# Designing an antibody Fv against a DUF4019 domain-containing protein

The starting design is an antibody Fv that sits across a loop, a helical patch and several strands of its target, a DUF4019 domain-containing protein from Burkholderiales. Every structure here, and every gain, loss or tie, is a computed estimate rather than a measurement.

Target sequence: MLRRTAIAFAALSAASWAFASGPSTTEPAQAAALAWLNLVDAADSRSSWEQASVNFKSAVTSAQWSQALNGVRGPLGALRQREQKTAQSTKSLPGAPDGQYVVLQYQSSFQSKANATETVTVVLDPDGSWRVVGYFIK

Starting design: VH: EVQLVESGGGLVQPGGSLRLSCAASGFTISRYSMHWVRQAPGKGLEWVGALFIDGSTKYNSNLKSRFTISRDTSKNTVYLQMNSLRAEDTAVYYCARMPLPLQGYAFDYWGQGTLVTVSS VL: DIQMTQSPSSLSASVGDRVTITCRASESIDFALSWYQQKPGKAPKLLIYNADSLESGVPSRFSGSGSGTDFTLTISSLQPEDFATYYCKQDIISPVTFGQGTKVEIK

A model of the two together, with the target as the first chain:
């Protein structure tokens, strides 16, 4: 019988809890981001677009996404490794309506780029699913 | 070529109203969040508000009741309606574009600005 | 709201000088920081995004660094066209907020 024991966190009254790196409150968002990144790593631009958030799909067409993804990821070659560094919850992003967001950052390496930082933003869509609304890599 | 051109500034009395326009070319405004930023003479930059791709808005809390942002997608134009104007609203008003979700949250393009002077 | 504090508020420098401007956030913004240049009578122009990424068309003498709360804009060899006011902006949370500006003047 699997039994989940609640872990009590000592809550500091930090007004900026939007930048918390507590993985237990962001686990569904983290899982959604990684599943989406698997599509990106496989160069599956169609599926990664179709599974993105409503707002992502409103901002770019599938064809524009395919072109952008190939332009950004193509020169990098294959993913070597990816390590999540942060997961930060927020209700308020500069470029998007208020909502439930998690901003995830990864330290990653690729065949042709040894040190990259990937930023994936996920949103809780109206249907109750976490979906990607932003991706960039530097 | 991406371009933003503000217009509609001028001299207005306290308590008056003014509507600013930001005409965009080289991109479709409904696919970006569009922002207004102002700068009082000799002062720094202050965010006024935004219009997001879903048509919703957000405002600087000090200005929310007096300022309204809207758009006309058929004219590719964003508007800033300013009501109950005060002397402290005297500023150059810029519109600025925030990039697609792939490009972060910097303001990558700005208009030239339009001057609003509120003076009795 | 996240407060952004620039230092210094102004500086005087000569052509060829190395110039350093700092920006401090009141709480961590990770690397979500952009830098803008504004010349008198002109709109701001994006120089640096994501703390250290150079915008297209910006000369390589401009560079950015930092993460968390402390950020730096560096001009490695000041040119006559670089006399301007510089602003940082935090890009992590709405409302976006600017530093108060740093005016770079000719000595």
């Amino acid at each position: 019988m699997l039994r989940r024991t609640a872990i009590a966190f000592a809550a500091l009254s930090a007004a900026s809890w939007a930048f918390a790196s507590g993985p237990s409150t962001t686990e569904p968002a983290q899982a959604a981001a990684l599943a989406w990144l698997n599509l990106v790593d496989a160069a599956d631009s169609r599926s990664s677009w179709e599974q993105a958030s409503v707002n992502f799909k409103s901002a770019v067409t599938s064809a524009q996404w395919s072109q952008a993804l190939n332009g950004v990821r193509g020169p990098l070659g294959a993913l070597r490794q990816r390590e999540q560094k942060t997961a930060q919850s927020t209700k308020s992003l500069p470029g998007a309506p208020d909502g439930q967001y998690v901003v995830l950052q990864y330290q990653s390496s690729f065949q042709s780029k040894a040190n990259a930082t990937e930023t994936v933003t996920v949103v809780l869509d109206p249907d109750g699913s976490w979906r990607v609304v932003g991706y960039f890599i530097k | 070529e991406v371009q933003l051109v503000e217009s509609g500034g001028g001299l207005v009395q306290p308590g008056g109203s003014l509507r600013l326009s930001c005409a965009a070319s080289g991109f479709t405004i409904s696919r970006y969040s569009m922002h207004w930023v102002r700068q009082a003479p000799g002062k720094g930059l202050e965010w006024v508000g935004a219009l997001f791709i879903d048509g919703s808005t957000k405002y600087n809390s000090n200005l929310k009741s007096r300022f309204t942002i809207s758009r006309d997608t058929s004219k590719n134009t964003v508007y800033l309606q300013m009501n109950s104007l005060r002397a402290e609203d005297t500023a150059v008003y810029y519109c600025a574009r925030m990039p697609l979700p792939l490009q972060g949250y910097a303001f990558d393009y700005w208009g030239q600005g339009t001057l609003v002077t509120v003076s009795s | 709201d996240i407060q952004m504090t620039q230092s210094p508020s102004s500086l005087s420098a000569s052509v060829g000088d190395r110039v350093t401007i700092t920006c401090r956030a009141s709480e961590s913004i990770d690397f979500a920081l952009s830098w803008y240049q504004q010349k008198p009578g002109k709109a701001p122009k994006l120089l640096i995004y994501n703390a250290d990424s150079l915008e297209s068309g910006v000369p390589s003498r401009f560079s950015g660094s930092g993460s968390g709360t402390d950020f730096t804009l560096t001009i490695s060899s000041l040119q006559p066209e670089d006399f301007a006011t510089y602003y940082c902006k935090q890009d992590i949370i709405s409302p976006v907020t600017f530093g108060q500006g740093t005016k770079v003047e000719i000595k």

Numbering runs sequentially along each chain, not by an antibody scheme. Binder residues carry the prefix VH or VL, and unprefixed residues belong to the target.

The target loop from S92 to D98 draws contacts from both chains. VH F52 lies over G95, A96 and P97, with VH S33 against G95 and VH Y105 against P94 and G95. VH K58 hydrogen-bonds to S92 and forms a salt bridge with D98, while CDR-L3 meets S92 and P94.

On the helical side, CDR-H3 reaches F56, A59, V60 and W65. On the strands, VL F31 rests against Q105, T117, F136 and K138, and VL D52 pairs with the charge of K138. Each variant is built on, and compared with, the incumbent, the best design so far.

## 1. VH S33A + VH Y105S

The variant ranks lower than the starting design. In CDR-H1, alanine keeps the serine's contact with G95. In CDR-H3, the tyrosine covers both P94 and G95, whereas serine reaches only P94. The pose shifts, and VH I53 and VL F31 lose touch with A59 and Q105 respectively. A broad ring probably suits this proline-glycine surface better, though the edits are not tested separately.

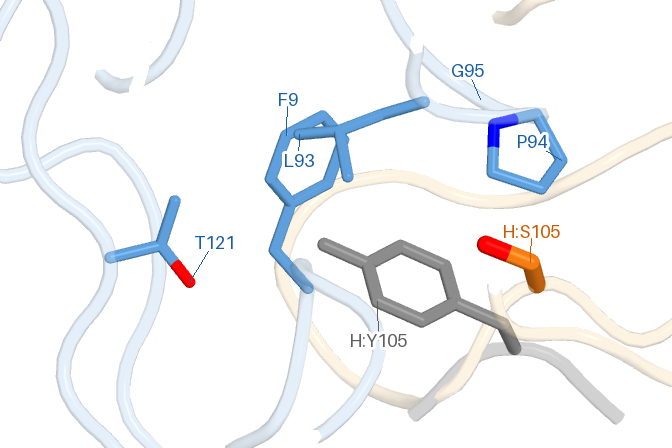
VH Y105S near target L93, P94 and G95, with the old side chain in gray, the new one in orange and target residues in blue. Dashes in these pictures mark polar contacts in a single prediction; the description keeps to bonds found in a majority of the models.

## 2. VH M98I + VL I93T

This pair gives a predicted gain. Methionine at VH 98, in CDR-H3, touches P94, and the branched isoleucine covers G95 as well. In CDR-L3, threonine replaces a nonpolar contact with S92 by a hydrogen bond to its backbone. VH Y105 also extends to L93. Either edit could help, since a loop offers both surface to cover and backbone groups to satisfy. Both are carried forward in the new incumbent.

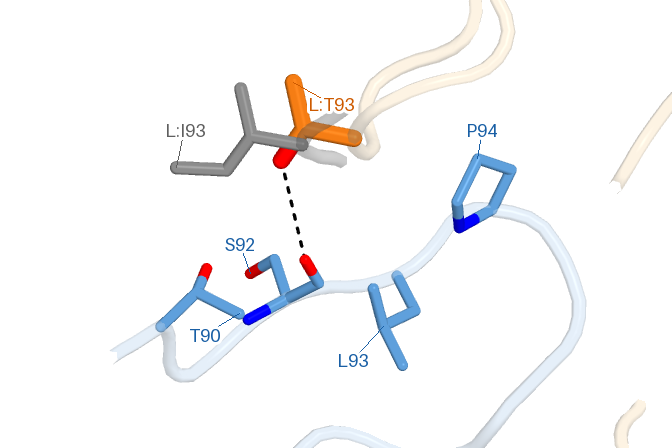
VL I93T beside target T90, S92, L93 and P94.

## 3. VH S56I + VL T93V

Predicted affinity is lower. Isoleucine at VH 56, in CDR-H2, settles against P97, which serine only grazes. Valine at VL 93 has nearly the shape of threonine but no hydroxyl, so the hydrogen bond to the S92 backbone disappears. That bond may be worth more than the added packing, although the isoleucine could carry a cost of its own.

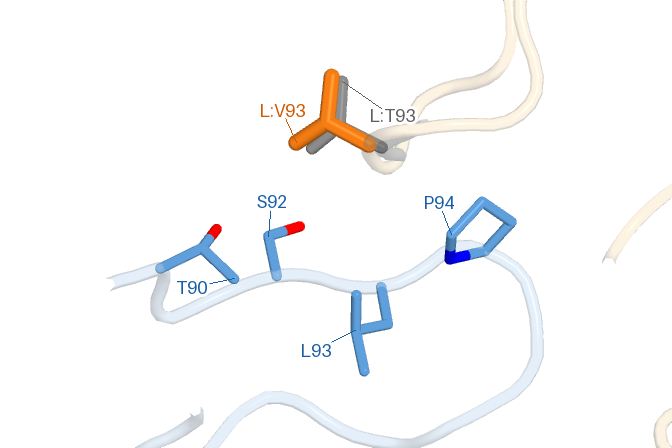
VL T93V with target T90, S92, L93 and P94.

## 4. VH F52W + VH S56F

The result is a large predicted loss. In CDR-H2, tryptophan keeps the phenylalanine's contacts and adds L93, while the new ring at VH 56 lies against A96 and P97. However, the pose shifts, and VH S33, VH D54 and VH K58 lose their packing with G95, P97 and D98 respectively. The extra bulk seems to displace its neighbours, so adding contacts locally need not improve the whole interface.

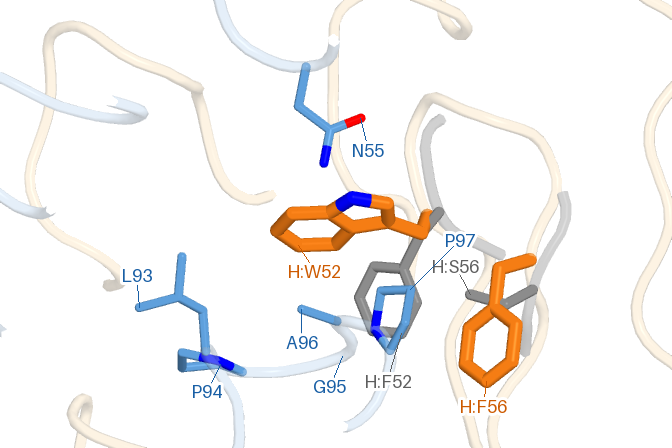
VH F52W + VH S56F beside the target loop from L93 to P97.

## 5. VH F52I + VH S56G + VL F31W

This variant ranks far lower. Isoleucine still spans G95 to P97, but without a flat face, and glycine at VH 56 makes no steady contact. In CDR-L1, tryptophan trades T117 and K138 for V103 and T119. VH K58 loses its S92 hydrogen bond and its packing with D98, and bonds to the loop backbone instead. Both the loop and strand contacts change, so no single edit can be blamed.

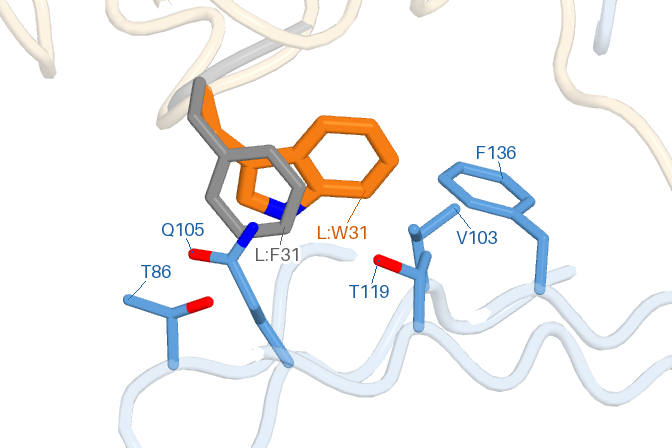
VL F31W near target V103, Q105, T119 and F136, with the old binder laid onto the new pose.

## 6. VH F52E + VH L100Q + VL D91H

The design is expected to be a much weaker binder. Glutamate stays against G95 to P97 and hydrogen-bonds to the A96 backbone. Glutamine in CDR-H3 keeps A59, gives up V60 and bonds to the G95 backbone. Histidine in CDR-L3 meets P94 more fully than aspartate does. The pose shifts, and VH K58 loses its bond to S92. The new hydrogen bonds probably cannot repay the cost of stripping water from polar groups at largely nonpolar sites.

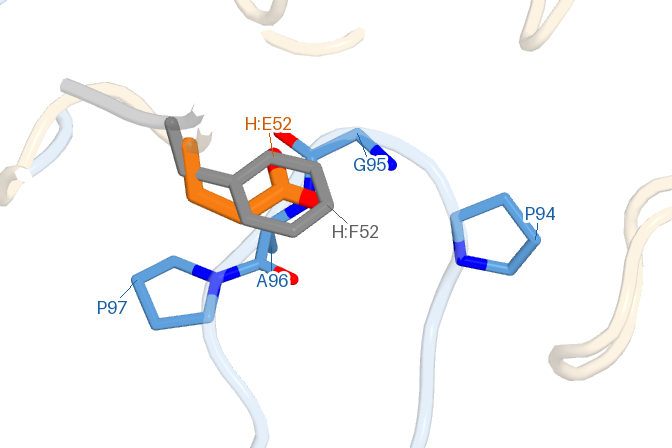
VH F52E against target P94, G95, A96 and P97.

## 7. VH L102G + VL D30S

These edits bring a predicted loss. The CDR-H3 leucine rests against W65, whereas glycine only brushes G134, Y135 and F136. Serine in CDR-L1 gains a hydrogen bond to Q105, which the aspartate scarcely reaches in this incumbent, but neighbouring VL F31 loses F136. Less hydrophobic contact and a more flexible CDR-H3 are plausible causes.

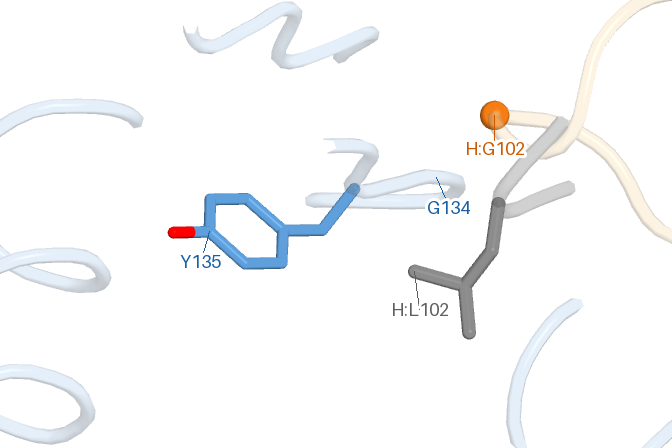
VH L102G near target G134 and Y135, with the old binder laid onto the new pose.

## 8. VH R31E + VH F52L + VH L102M

Predicted affinity is much lower. The CDR-H1 arginine hydrogen-bonds to the S58 backbone and lies against A59, while glutamate loses the bond and hardly reaches A59. Leucine at VH 52 and methionine at VH 102 keep their predecessors' partners. Elsewhere, VH K58 loses its packing with D98, and VL F31 slips off F136 and K138. The missing arginine and the missing ring are both reasonable suspects.

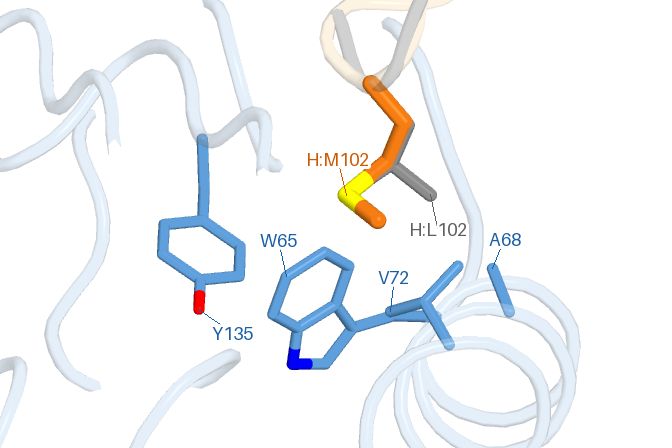
VH L102M near target W65, A68, V72 and Y135.

## 9. VH S56D + VH P101V + VL V96I

The variant ranks higher. Proline at VH 101, in CDR-H3, contacts only F56. Valine nestles among F56, V60 and W65 and makes a backbone-to-backbone hydrogen bond with Y135. Proline has no backbone NH and restricts the chain's shape, so replacing it may be what allows this pairing with a target strand. Next door, VH L100 gains N55 and V133.

In CDR-L3, the longer isoleucine closes onto P94, which valine only skims. Aspartate at VH 56 stays as peripheral as serine. All three edits pass into the new incumbent.

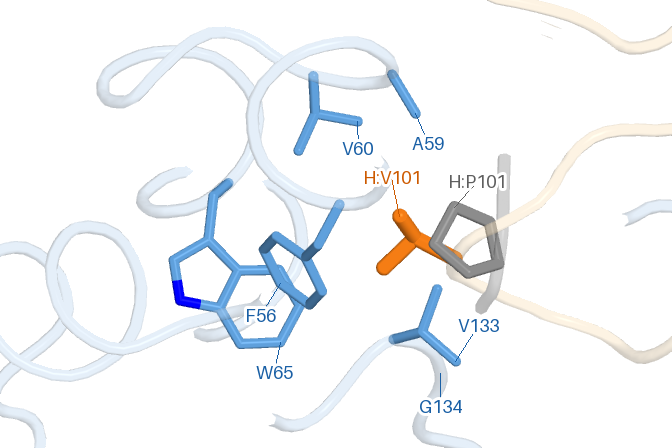
VH P101V among target F56, A59, V60, W65, V133 and G134.

## 10. VH S33L + VH F52W + VL S94R

A large predicted loss follows. In the incumbent, VH S33 and VH F52 both sit against G95, and VL S94 lies at the fringe of the same loop. All three replacements are bigger, and crowding is a plausible cause. The variant yields no reliable pose, however, so its contacts cannot be read.

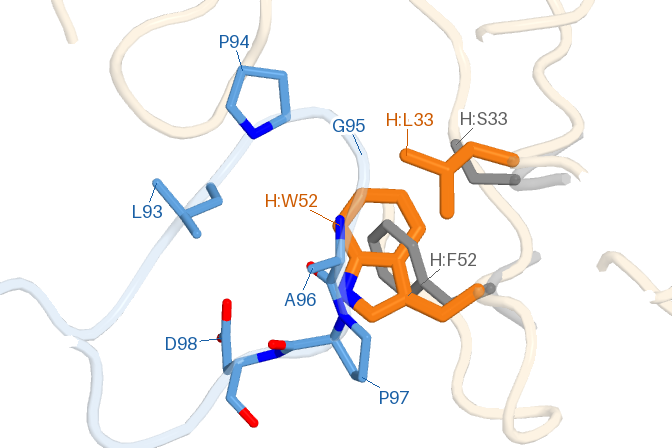
VH F52W + VH S33L beside target L93 to D98, with the variant laid onto the earlier design's pose.

## 11. VH F52R + VL N50Y

This pair ranks far below the incumbent. Arginine forms a salt bridge with D98 but gives up G95 and P97. In CDR-L2, tyrosine keeps the asparagine's contact with F136 and adds K138 and T119, hydrogen-bonding to the latter. The pose shifts, and VH K58 loses its S92 bond and its D98 packing. The new interactions apparently do not make up for the disturbed hold on the loop.

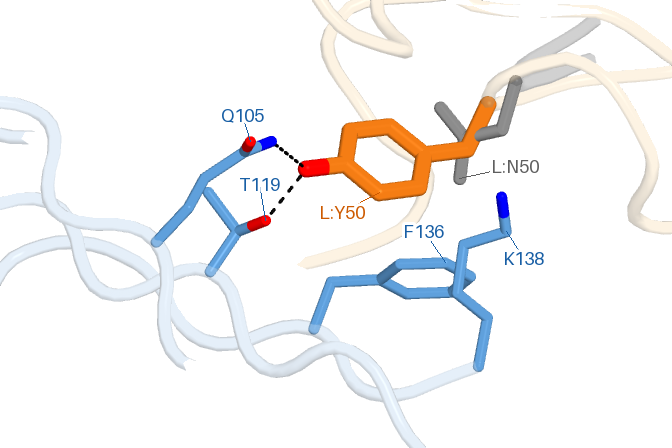
VL N50Y near target Q105, T119, F136 and K138.

## 12. VH L100D + VH L102I

Predicted affinity falls sharply. Leucine at VH 100 contacts N55, A59, A96 and V133, linking helix, loop and strand, whereas aspartate touches only V60. Isoleucine at VH 102 reaches W65, which this incumbent's leucine only grazes, but the pose shifts and VH V101 loses W65. A charge in this mostly hydrophobic site is the likelier problem.

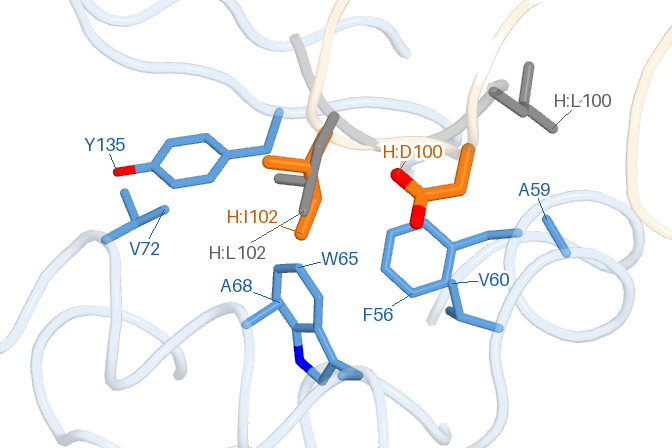
VH L100D + VH L102I near target F56, A59, V60, W65 and Y135.

## 13. VH V101P + VH Q103F

The variant is expected to be a far weaker binder. Restoring proline removes the contacts with V60 and W65 and the backbone bond to Y135, leaving only F56. Phenylalanine at VH 103, like the glutamine before it, makes only glancing contact with F136. This supports an important role for the valine in variant 9, though the second edit prevents a clean test.

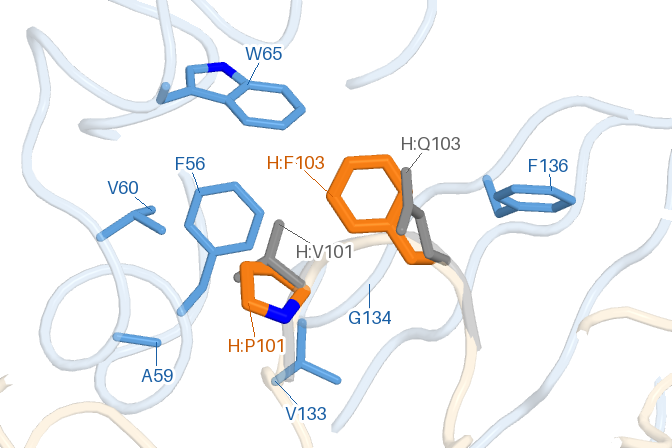
VH V101P + VH Q103F near target F56, V60, W65 and F136.

## 14. VH S33R + VL D52A + VL T93G

Together these give a large predicted loss. Arginine replaces a small residue lying against G95, alanine removes the charge that pairs with K138, and glycine removes the hydroxyl available to the S92 backbone. Any of these could matter, but the complex cannot be modelled with confidence, so the cause stays open.

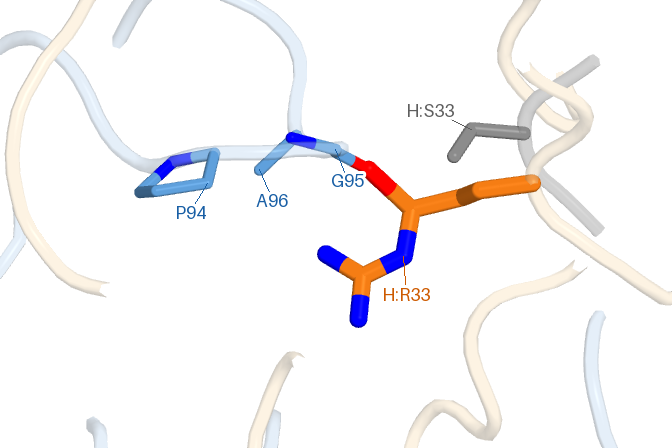
VH S33R beside target P94, G95 and A96.

## 15. VH D56S + VL D30S

Predicted affinity is essentially unchanged, and the incumbent stays. Serine and aspartate at VH 56 both just brush P97. In this incumbent VL D30 hydrogen-bonds to Q105, and serine loses that bond, while VL S94 gains hydrogen bonds to S92. Both edited positions appear tolerant, which suggests that VH S56D contributes little to variant 9.

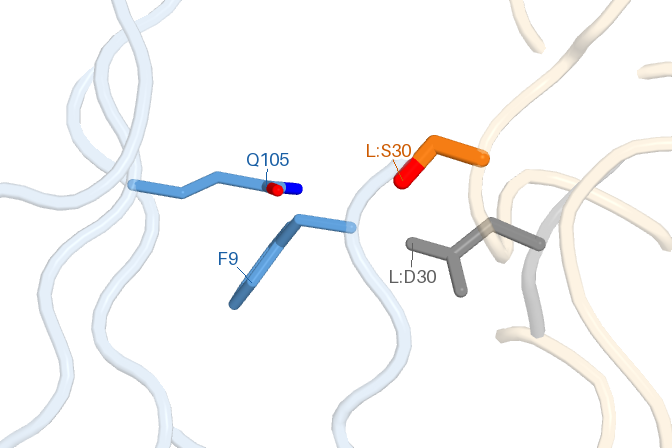
VL D30S near target F9 and Q105.

## The final design

The best design overall is variant 9, which ranks far higher than the start and has a confidently modelled interface. It carries VH S56D + VH M98I + VH P101V + VL I93T + VL V96I.

Final design: VH: EVQLVESGGGLVQPGGSLRLSCAASGFTISRYSMHWVRQAPGKGLEWVGALFIDGDTKYNSNLKSRFTISRDTSKNTVYLQMNSLRAEDTAVYYCARIPLVLQGYAFDYWGQGTLVTVSS VL: DIQMTQSPSSLSASVGDRVTITCRASESIDFALSWYQQKPGKAPKLLIYNADSLESGVPSRFSGSGSGTDFTLTISSLQPEDFATYYCKQDITSPITFGQGTKVEIK

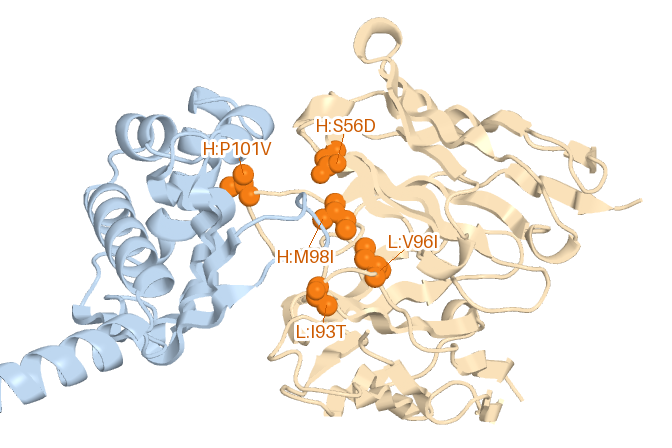
The final complex, with the target in pale blue, the binder in pale orange and the side chains that differ from the start as orange spheres.

## What this target wants from a binder

Since edits always come in groups, the preferences at single positions are inferences. Around the S92 to D98 loop, the predictions favor close nonpolar cover from VH F52, VH I98, VH Y105 and VL I96, with a small residue at VH 33. Every variant that replaces VH F52 ranks far lower, and wherever a pose is available, VH K58 also loses some of its hold on S92 or D98. A hydroxyl at VL 93 suits the S92 backbone.

Between the helices and strands, the predictions favor hydrophobic VH L100 and VH V101, the latter with its backbone paired to Y135. The best design also retains VH R31 at S58 and A59, VL F31 on the strands and the acidic VL D52 opposite K138. VH 56 accepts serine or aspartate.

The predictions argue against bulk at VH 33 or VH 56, replacing the ring at VH 52, polar or charged residues at VH 100, proline at VH 101 and glycine at VH 102.